# Editing a minibinder against protein adenylyltransferase

The target is a protein adenylyltransferase from Hyphomicrobiales.

Target sequence: MAETGPKGSYTYPNISDDPDRRDVLRNKLGIQSHKELRVEEYRATAFRLAEITEGDGPKGAFDAQHLKAIHGHIFQDIYEWAGHTRNESPVVDGQRVEPIGNLSKGGTSFLHGSRIEMGLDEAFRPIRNPEILRGSSVERFAEIAGKVLAELNYVHPFREGNGRTQEALDQGVFSAAVIINILARKRDPQPAAILSIPDALRLTHEPVADCARYDSLRRAS

Starting binder: MRRDDRDDRDDDEDRREDREMVRLLKQIISNINKIYQDLRRLFRNDDDDGDDGISDRQMRRRIRRRTNRTDRLARRLRAFPGFDPFLDFLLR

Computed backbone of the complex, before any changes:
């Protein structure tokens, strides 16, 4: 992994045979135990995710820059590389990390790191045209959101934290679409107000039907 | 923003109204985001967010409550005299 040795990598050097202390991500807390890092990472990120849920997270146009800003927000207390995709070379513990080209998890190969910018542009393409989203049914929104999320899962743009970051962006897309449908109605939305609906709405028709009560609530208003 | 569009309205009343609209909008956003989280939990078993063990029936009941609250908050927000320009500003 690089002529610069362990200092130029995402992980601390492997000097122990203890599995809990091998391949541990470099972090702002100096933690070199997987079990300990897991606890502290979830604590810190839970606080930042709660900020996003309350509407106090990064704003943006639901594009690559917005996704990176969300990752930066969620992980700012834990990783020096927060907000940087794996094709970048941020400084970590005083050294630039090497970009990660090939990455896989559980037998799944992700998009090669050299193509991440293009991959993100393609992933966000379905929500780039606000006409597609304006006036769409909840079911149509859910289909579009599922496509965006599935593409983001394949791109896998960060070394870690992809799931939480993608869900937080998707949450923001969902809430903006609901806001447009219940508050703005026939207004011409800006890109920052355009949403795609999470895969979860698309994947089970019964919950989507329950959520279609948005139409009933709007009729009752 | 033009100064001659300012009528006889009190600047303090405008600021209070704007703060109340922002507060209501944040409550709406927070509630909708929690609906999203509930929907995600209905469909995933190994989410990073953790699982509090709520049954599907309890989760659907919670979604219904939050949906009803969202509707009530939206009606209050839309009733503000300054709502249309407020929303226009936020979306543009």
């Amino acid at each position: 992994m690089a002529e610069t040795g362990p200092k130029g990598s995402y992980t601390y050097p492997n000097i122990s045979d203890d599995p809990d202390r091998r391949d541990v991500l470099r972090n702002k807390l100096g933690i070199q135990s997987h079990k300990e890092l897991r606890v502290e990472e979830y604590r810190a990120t839970a606080f930042r995710l709660a900020e996003i849920t309350e509407g106090d997270g990064p704003k943006g146009a639901f594009d690559a820059q917005h996704l990176k800003a969300i990752h930066g927000h969620i992980f700012q207390d834990i990783y020096e590389w927060a907000g940087h995709t794996r094709n970048e070379s941020p400084v970590v513990d005083g050294q630039r990390v090497e970009p990660i080209g090939n990455l896989s998890k559980g037998g799944t190969s992700f998009l090669h790191g050299s193509r991440i910018e293009m991959g993100l542009d393609e992933a966000f393409r379905p929500i780039r045209n606000p006409e597609i989203l304006r006036g769409s049914s909840v079911e149509r929104f859910a289909e579009i959101a599922g496509k965006v999320l599935a593409e983001l899962n394949y791109v896998h743009p960060f070394r870690e934290g992809n799931g939480r970051t993608q869900e937080a962006l998707d949450q923001g897309v969902f809430s903006a679409a609901v806001i447009i449908n219940i508050l703005a109605r026939k207004r011409d939305p800006q890109p920052a107000a355009i949403l795609s609906i999470p895969d979860a709405l698309r994947l089970t028709h019964e919950p989507v039907a329950d959520c279609a009560r948005y139409d009933s609530l709007r009729r009752a208003s | 923003m033009r100064r001659d569009d300012r009528d006889d309205r009190d600047d303090d009343e405008d600021r209070r109204e704007d703060r109340e609209m922002v507060r209501l909008l944040k409550q709406i956003i927070s509630n909708i985001n929690k609906i999203y989280q509930d929907l995600r939990r209905l469909f995933r078993n190994d989410d990073d967010d953790g699982d509090d063990g709520i049954s599907d029936r309890q989760m659907r009941r919670r979604i219904r409550r939050r949906t009803n609250r969202t509707d009530r908050l939206a009606r209050r927000l839309r009733a503000f005299p300054g709502f249309d320009p407020f929303l226009d500003f936020l979306l543009r």

All structures and binding outcomes here are computed predictions, not measurements.

## Trial 1

With tyrosine in place of Phe43 and phenylalanine in place of Arg60, the binder ranks worse than the start. Tyr43 reaches target His205 and Glu206, whereas Phe43 had no stable partner, but the pose shifts and binder Ile35 leaves target Phe174. Position 60 makes no lasting contact either way.

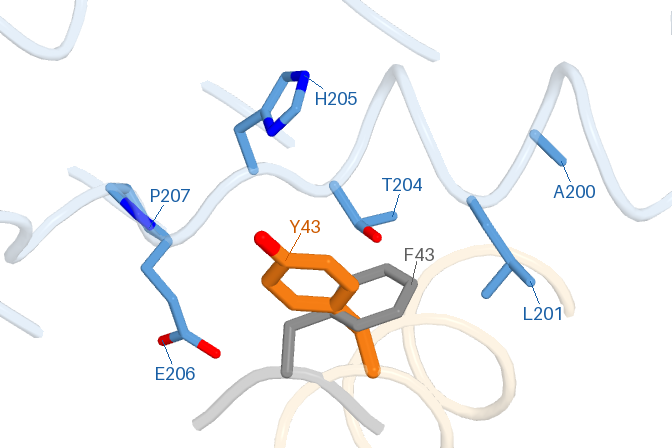
Tyrosine in place of Phe43 near target His205 and Glu206, with the old side chain gray, the new one orange and target residues blue. In every panel, a dashed line is a polar contact in that particular model; some don't hold up in repeat predictions, and the text doesn't count them.

## Trial 2

Methionine in place of Lys26 and phenylalanine in place of Arg60 send computed binding far down. The binder can no longer be placed reliably. Its Lys26 formed a salt bridge with target Asp56, which neutral methionine cannot replace. That is a plausible cause, though Phe60 may contribute.

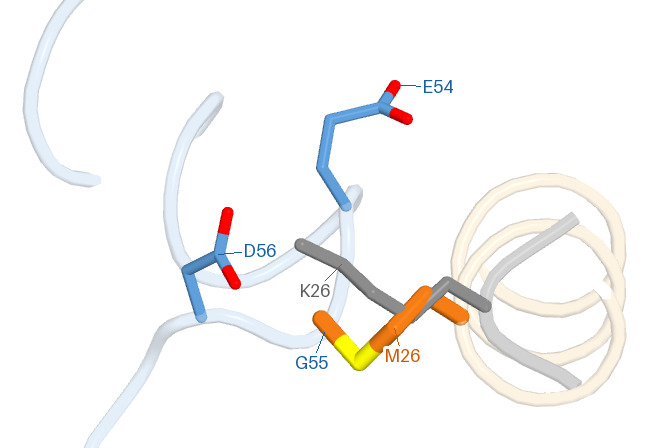
Methionine in place of Lys26, overlaid on the earlier pose near target Glu54 and Asp56.

## Trial 3

This variant has threonine in place of Ile29, lysine in place of Tyr36, valine in place of Thr67 and lysine in place of Phe83. It scores far below the start, with no dependable pose. Binder Tyr36 hydrogen-bonded to target Asp170 and lay against Gln171 and Phe174, while binder Ile29 and Phe83 covered target Ile179 and Leu183. Making all three more polar probably undermines that packing.

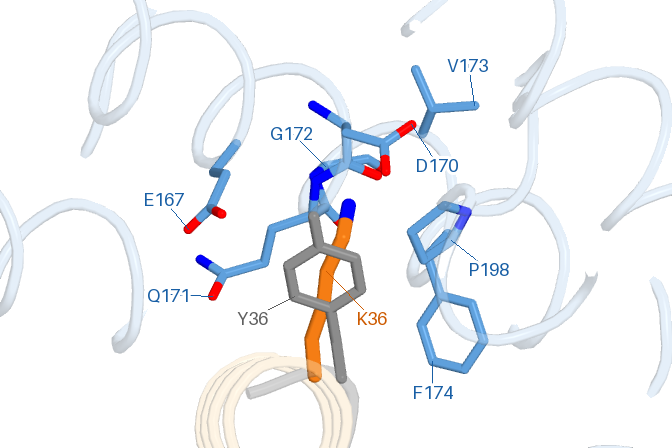
Lysine in place of Tyr36, overlaid on the earlier pose near target Asp170, Gln171 and Phe174.

## Trial 4

Arginine in place of Ile32, with lysine in place of Arg40, is expected to reduce affinity sharply. No convincing complex emerges. Binder Ile32 sat against target Phe174, Ser175 and Val178, a mostly nonpolar patch that seems ill suited to a long, charged side chain. Lys40 keeps its charge but may not reproduce arginine's salt bridge to target Glu167.

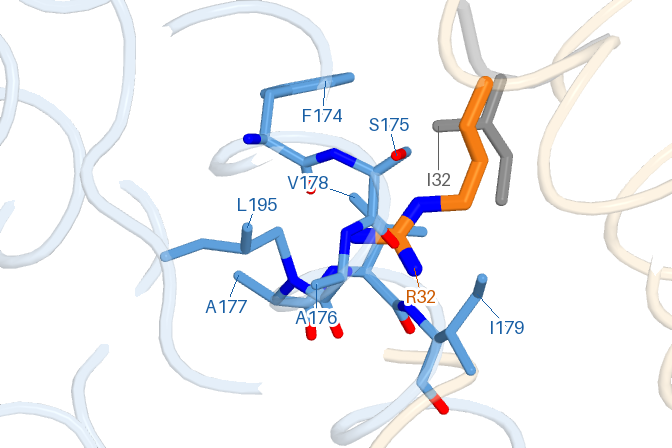
Arginine in place of Ile32, overlaid on the earlier pose near target Phe174, Ser175 and Val178.

## Trial 5

With phenylalanine in place of Val22 and aspartate in place of Arg75, the binder comes out ahead in the prediction. Neither position holds a stable target contact before or after, so direct contacts do not explain the gain. The pose shifts, bringing binder Leu91 onto target Ile180, while binder Ile35 and Gln37 lose target Phe174 and Thr53, respectively. Both edits carry forward.

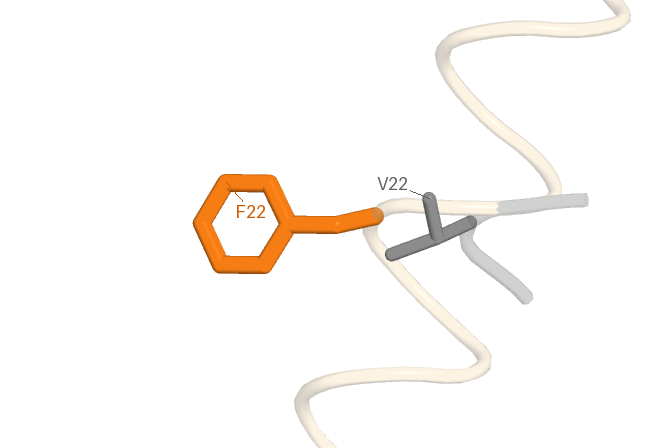
Phenylalanine in place of Val22, with no target residue close enough to draw.

## Trial 6

Glutamine in place of Phe43 and arginine in place of Leu91 rank worse than the best design so far. In that design, binder Phe43 rests on target His205, and binder Leu91 on target Arg134 and Ile180. Neither polar replacement keeps a partner. The shifted pose adds contacts elsewhere, including binder Pro85 on target Leu183, but apparently these do not compensate.

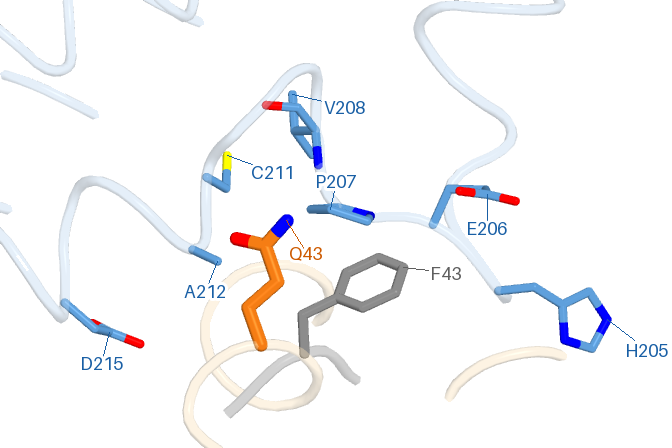
Glutamine in place of Phe43, with target His205, Glu206 and Pro207.

## Trial 7

The edits are alanine in place of Ser30, leucine in place of Ile35, tryptophan in place of Tyr36 and asparagine in place of Ile63. Computed binding drops steeply, and the pose becomes uncertain. The binder gives up the hydroxyls of Ser30 and Tyr36, residues that hydrogen-bonded to target Glu54 and Asp170, and the nonpolar contact of its Ile63 with target Leu201. Any of these losses could matter.

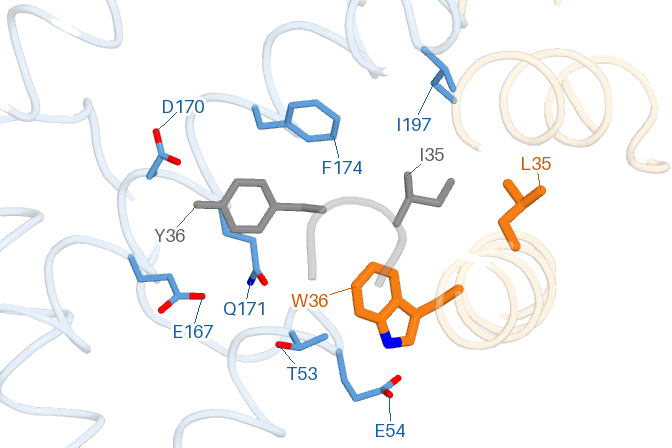
Tryptophan in place of Tyr36 and leucine in place of Ile35, overlaid on the earlier pose near target Asp170 and Phe174.

## Trial 8

Here the binder takes phenylalanine in place of Leu25, glutamate in place of Ile28, alanine in place of Ile32 and isoleucine in place of Leu90. The set is expected to enhance affinity. Leu25 only grazed target Ile179 and Leu183, whereas the larger Phe25 lies against both and Thr204. Binder Glu28 settles onto target Ile179, and binder Ala32 keeps target Ser175 and Ile179 while releasing Phe174 and Val178. Position 90 stays marginal.

As the pose shifts, binder Asp14 and Asp18 gain target Arg218 and Tyr214, while binder Leu77, Arg78 and Leu91 lose contacts. No single edit can take the credit, and all four carry forward.

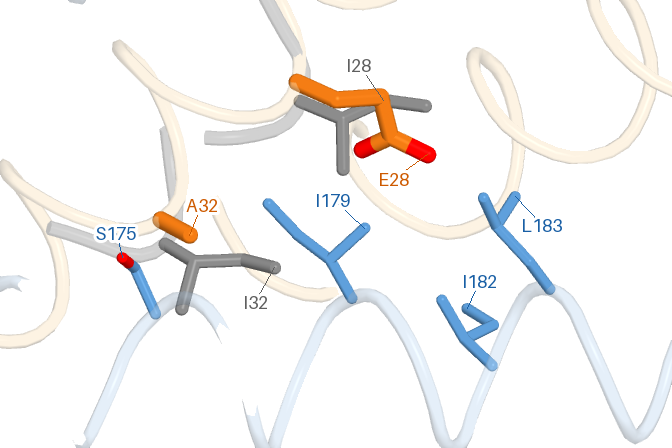
Alanine in place of Ile32 and glutamate in place of Ile28 near target Ser175 and Ile179, with the old binder overlaid on the new pose.

## Trial 9

Leucine in place of Thr70 and isoleucine in place of Leu77 leave predicted binding about level. Binder Ile77 meets target Leu183 more fully than leucine did, but binder Leu70 only brushes target Ile182, and binder Asp71 loses its salt bridge to target Lys186. Gains and losses seem to cancel, and neither edit is kept.

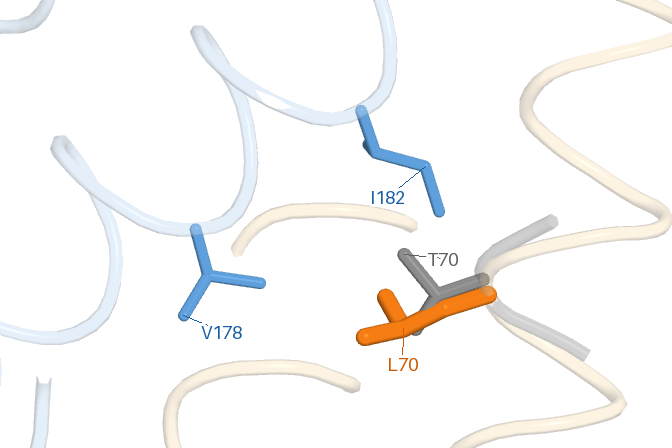
Leucine in place of Thr70, with target Val178 and Ile182.

## Trial 10

With glutamate in place of Asp71, asparagine in place of Asp84, aspartate in place of Phe86 and tyrosine in place of Phe89, the binder ranks far worse. Its Asp71 and Asp84 formed salt bridges with target Lys186 and Arg187, and both phenylalanines leaned on target Tyr214. The shifted pose loses all of this. Binder Asp86 finds target Arg134, but binder Glu71 lands near the like charge of target Asp188.

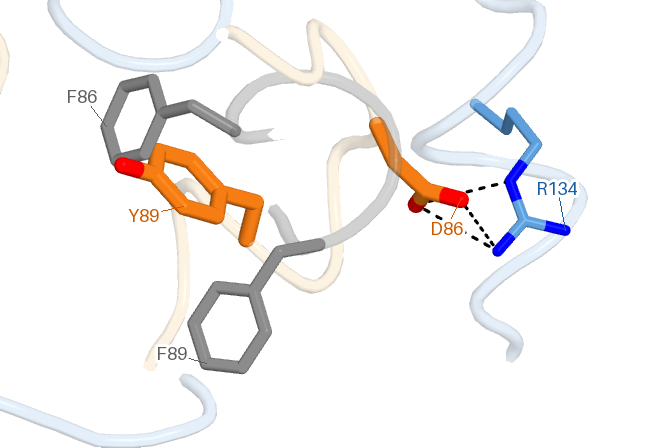
Tyrosine in place of Phe89 and aspartate in place of Phe86, with target Arg134 and the old binder overlaid on the new pose.

## Trial 11

Asparagine in place of Asp18 and leucine in place of Phe25 come out far behind in the prediction. Neutral Asn18 keeps neither the salt bridge to target Arg218 nor the hydrogen bond to target Tyr214. The smaller Leu25 merely skims target Ile179. Both losses plausibly count, but the trial cannot separate them.

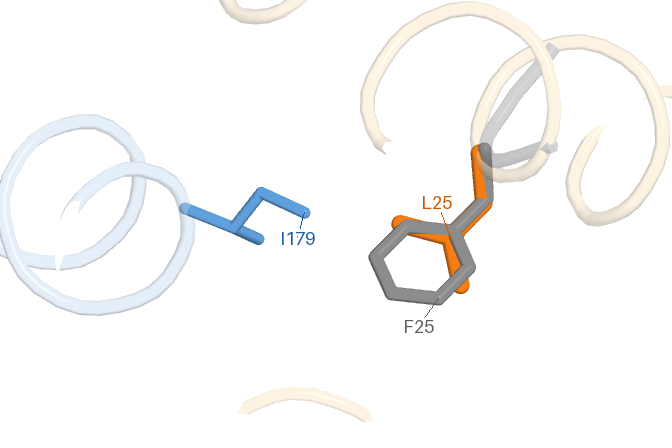
Leucine in place of Phe25 near target Ile179, with the old binder overlaid on the new pose.

## Trial 12

Given threonine in place of Phe22 and methionine in place of Phe89, computed binding goes down. In the best design so far, both rings touch target Tyr214, and Phe89 also meets target Arg213 and Leu217. Neither replacement holds on and the pose shifts, suggesting that this target helix favors broad aromatic faces.

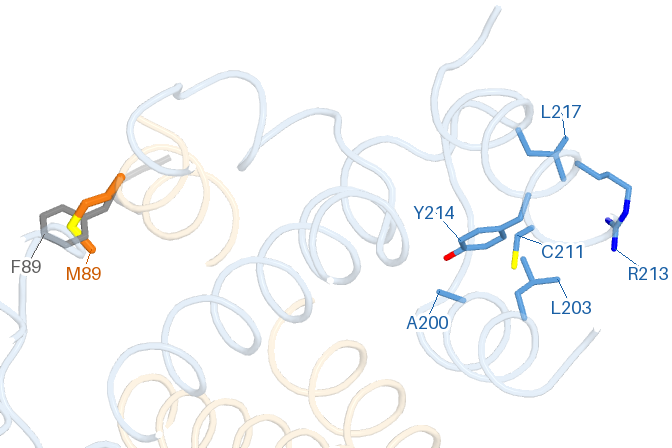
Methionine in place of Phe89, with target Arg213, Tyr214 and Leu217.

## Trial 13

This binder carries glutamine in place of Asn33, glutamate in place of Asp75, asparagine in place of Gly82 and alanine in place of Arg92. It scores far below the best design so far and lacks a reliable pose. Binder Asn33 hydrogen-bonded to target Ser175 and the Thr53 backbone, while binder Asp75 had come to pair with target Lys186. An extra methylene could spoil either geometry, though no edit is isolated.

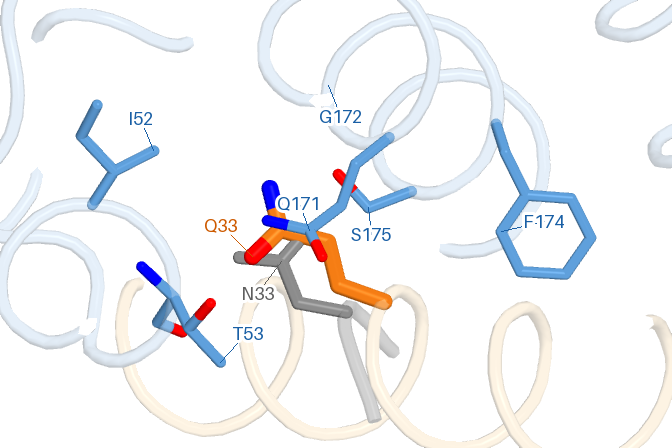
Glutamine in place of Asn33, overlaid on the earlier pose near target Thr53, Gln171 and Ser175.

## Trial 14

Asparagine in place of Ile29, leucine in place of Thr70, proline in place of Arg78 and phenylalanine in place of Asp88 are together expected to reduce affinity. The binder docks differently. Its Ile29 sat against target Ile179 and Thr204, whereas polar Asn29 makes only glancing contacts. Pro78 loses the hydrogen bond to the target Lys186 backbone and may strain its own helix. Binder Phe88 trades a salt bridge with target Arg187 for contact with target Lys59.

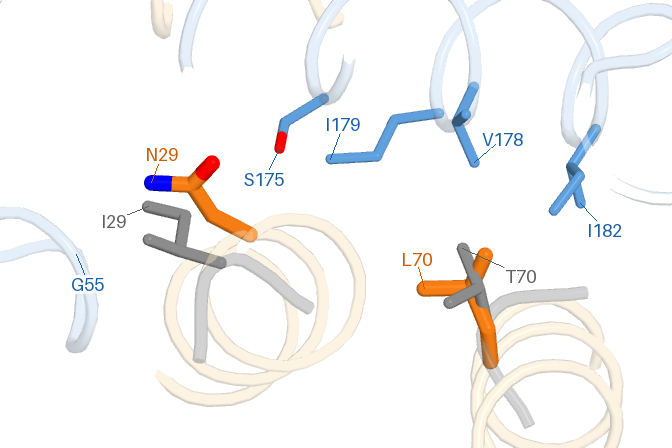
Asparagine in place of Ile29 and leucine in place of Thr70 near target Ile179 and Ile182, with the old binder overlaid on the new pose.

## Trial 15

With lysine in place of Ala32 and tryptophan in place of Leu87, the binder ranks far worse, and its placement is unresolved. Its Ala32 sat against target Ser175 and Ile179, where lysine probably fits poorly, echoing arginine in trial 4. Tryptophan may also crowd target Leu183 and Arg187, the partners of binder Leu87.

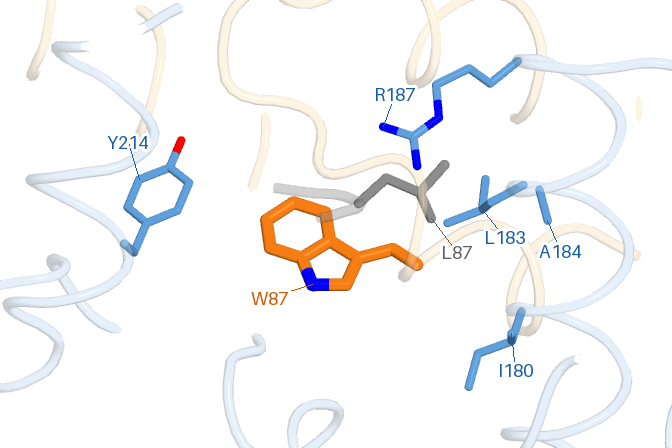
Tryptophan in place of Leu87, overlaid on the earlier pose near target Leu183 and Arg187.

## What the target wants

The best design overall combines the edits of trials 5 and 8, ranks better than the start and has a confidently predicted interface.

Final binder: MRRDDRDDRDDDEDRREDREMFRLFKQEISNANKIYQDLRRLFRNDDDDGDDGISDRQMRRRIRRRTNRTDRLADRLRAFPGFDPFLDFILR

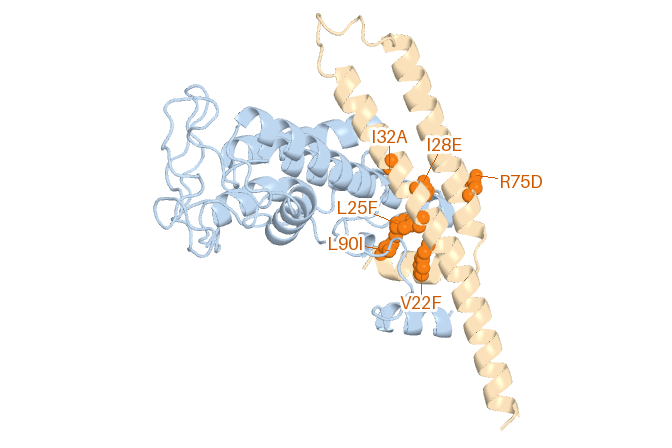
The final complex, with the target pale blue, the binder pale orange and side chains that differ from the start as orange spheres.

The predictions favor a first helix that covers the target's nonpolar stretch from Phe174 to Leu183, using an aromatic ring at binder position 25, isoleucine at 29, alanine or isoleucine at 32 and tyrosine at 36. Alongside, binder Ser30, Asn33 and Gln37 supply hydrogen bonds, and binder Lys26 and Arg40 pair with target Asp56 and Glu167.

Elsewhere they favor acids and rings. Binder Asp14 and Asp18 face target Arg218, binder Asp71 and Asp75 face target Lys186, and binder Asp84 and Asp88 face target Arg187. The binder's Phe22, Phe86 and Phe89 gather around target Tyr214.

Because the edits come in groups, these preferences are inferences. On that footing, the predictions favor avoiding long positive side chains at position 32, polar replacements for nonpolar contacts, neutralized salt bridges and bulkier residues at 33 and 36.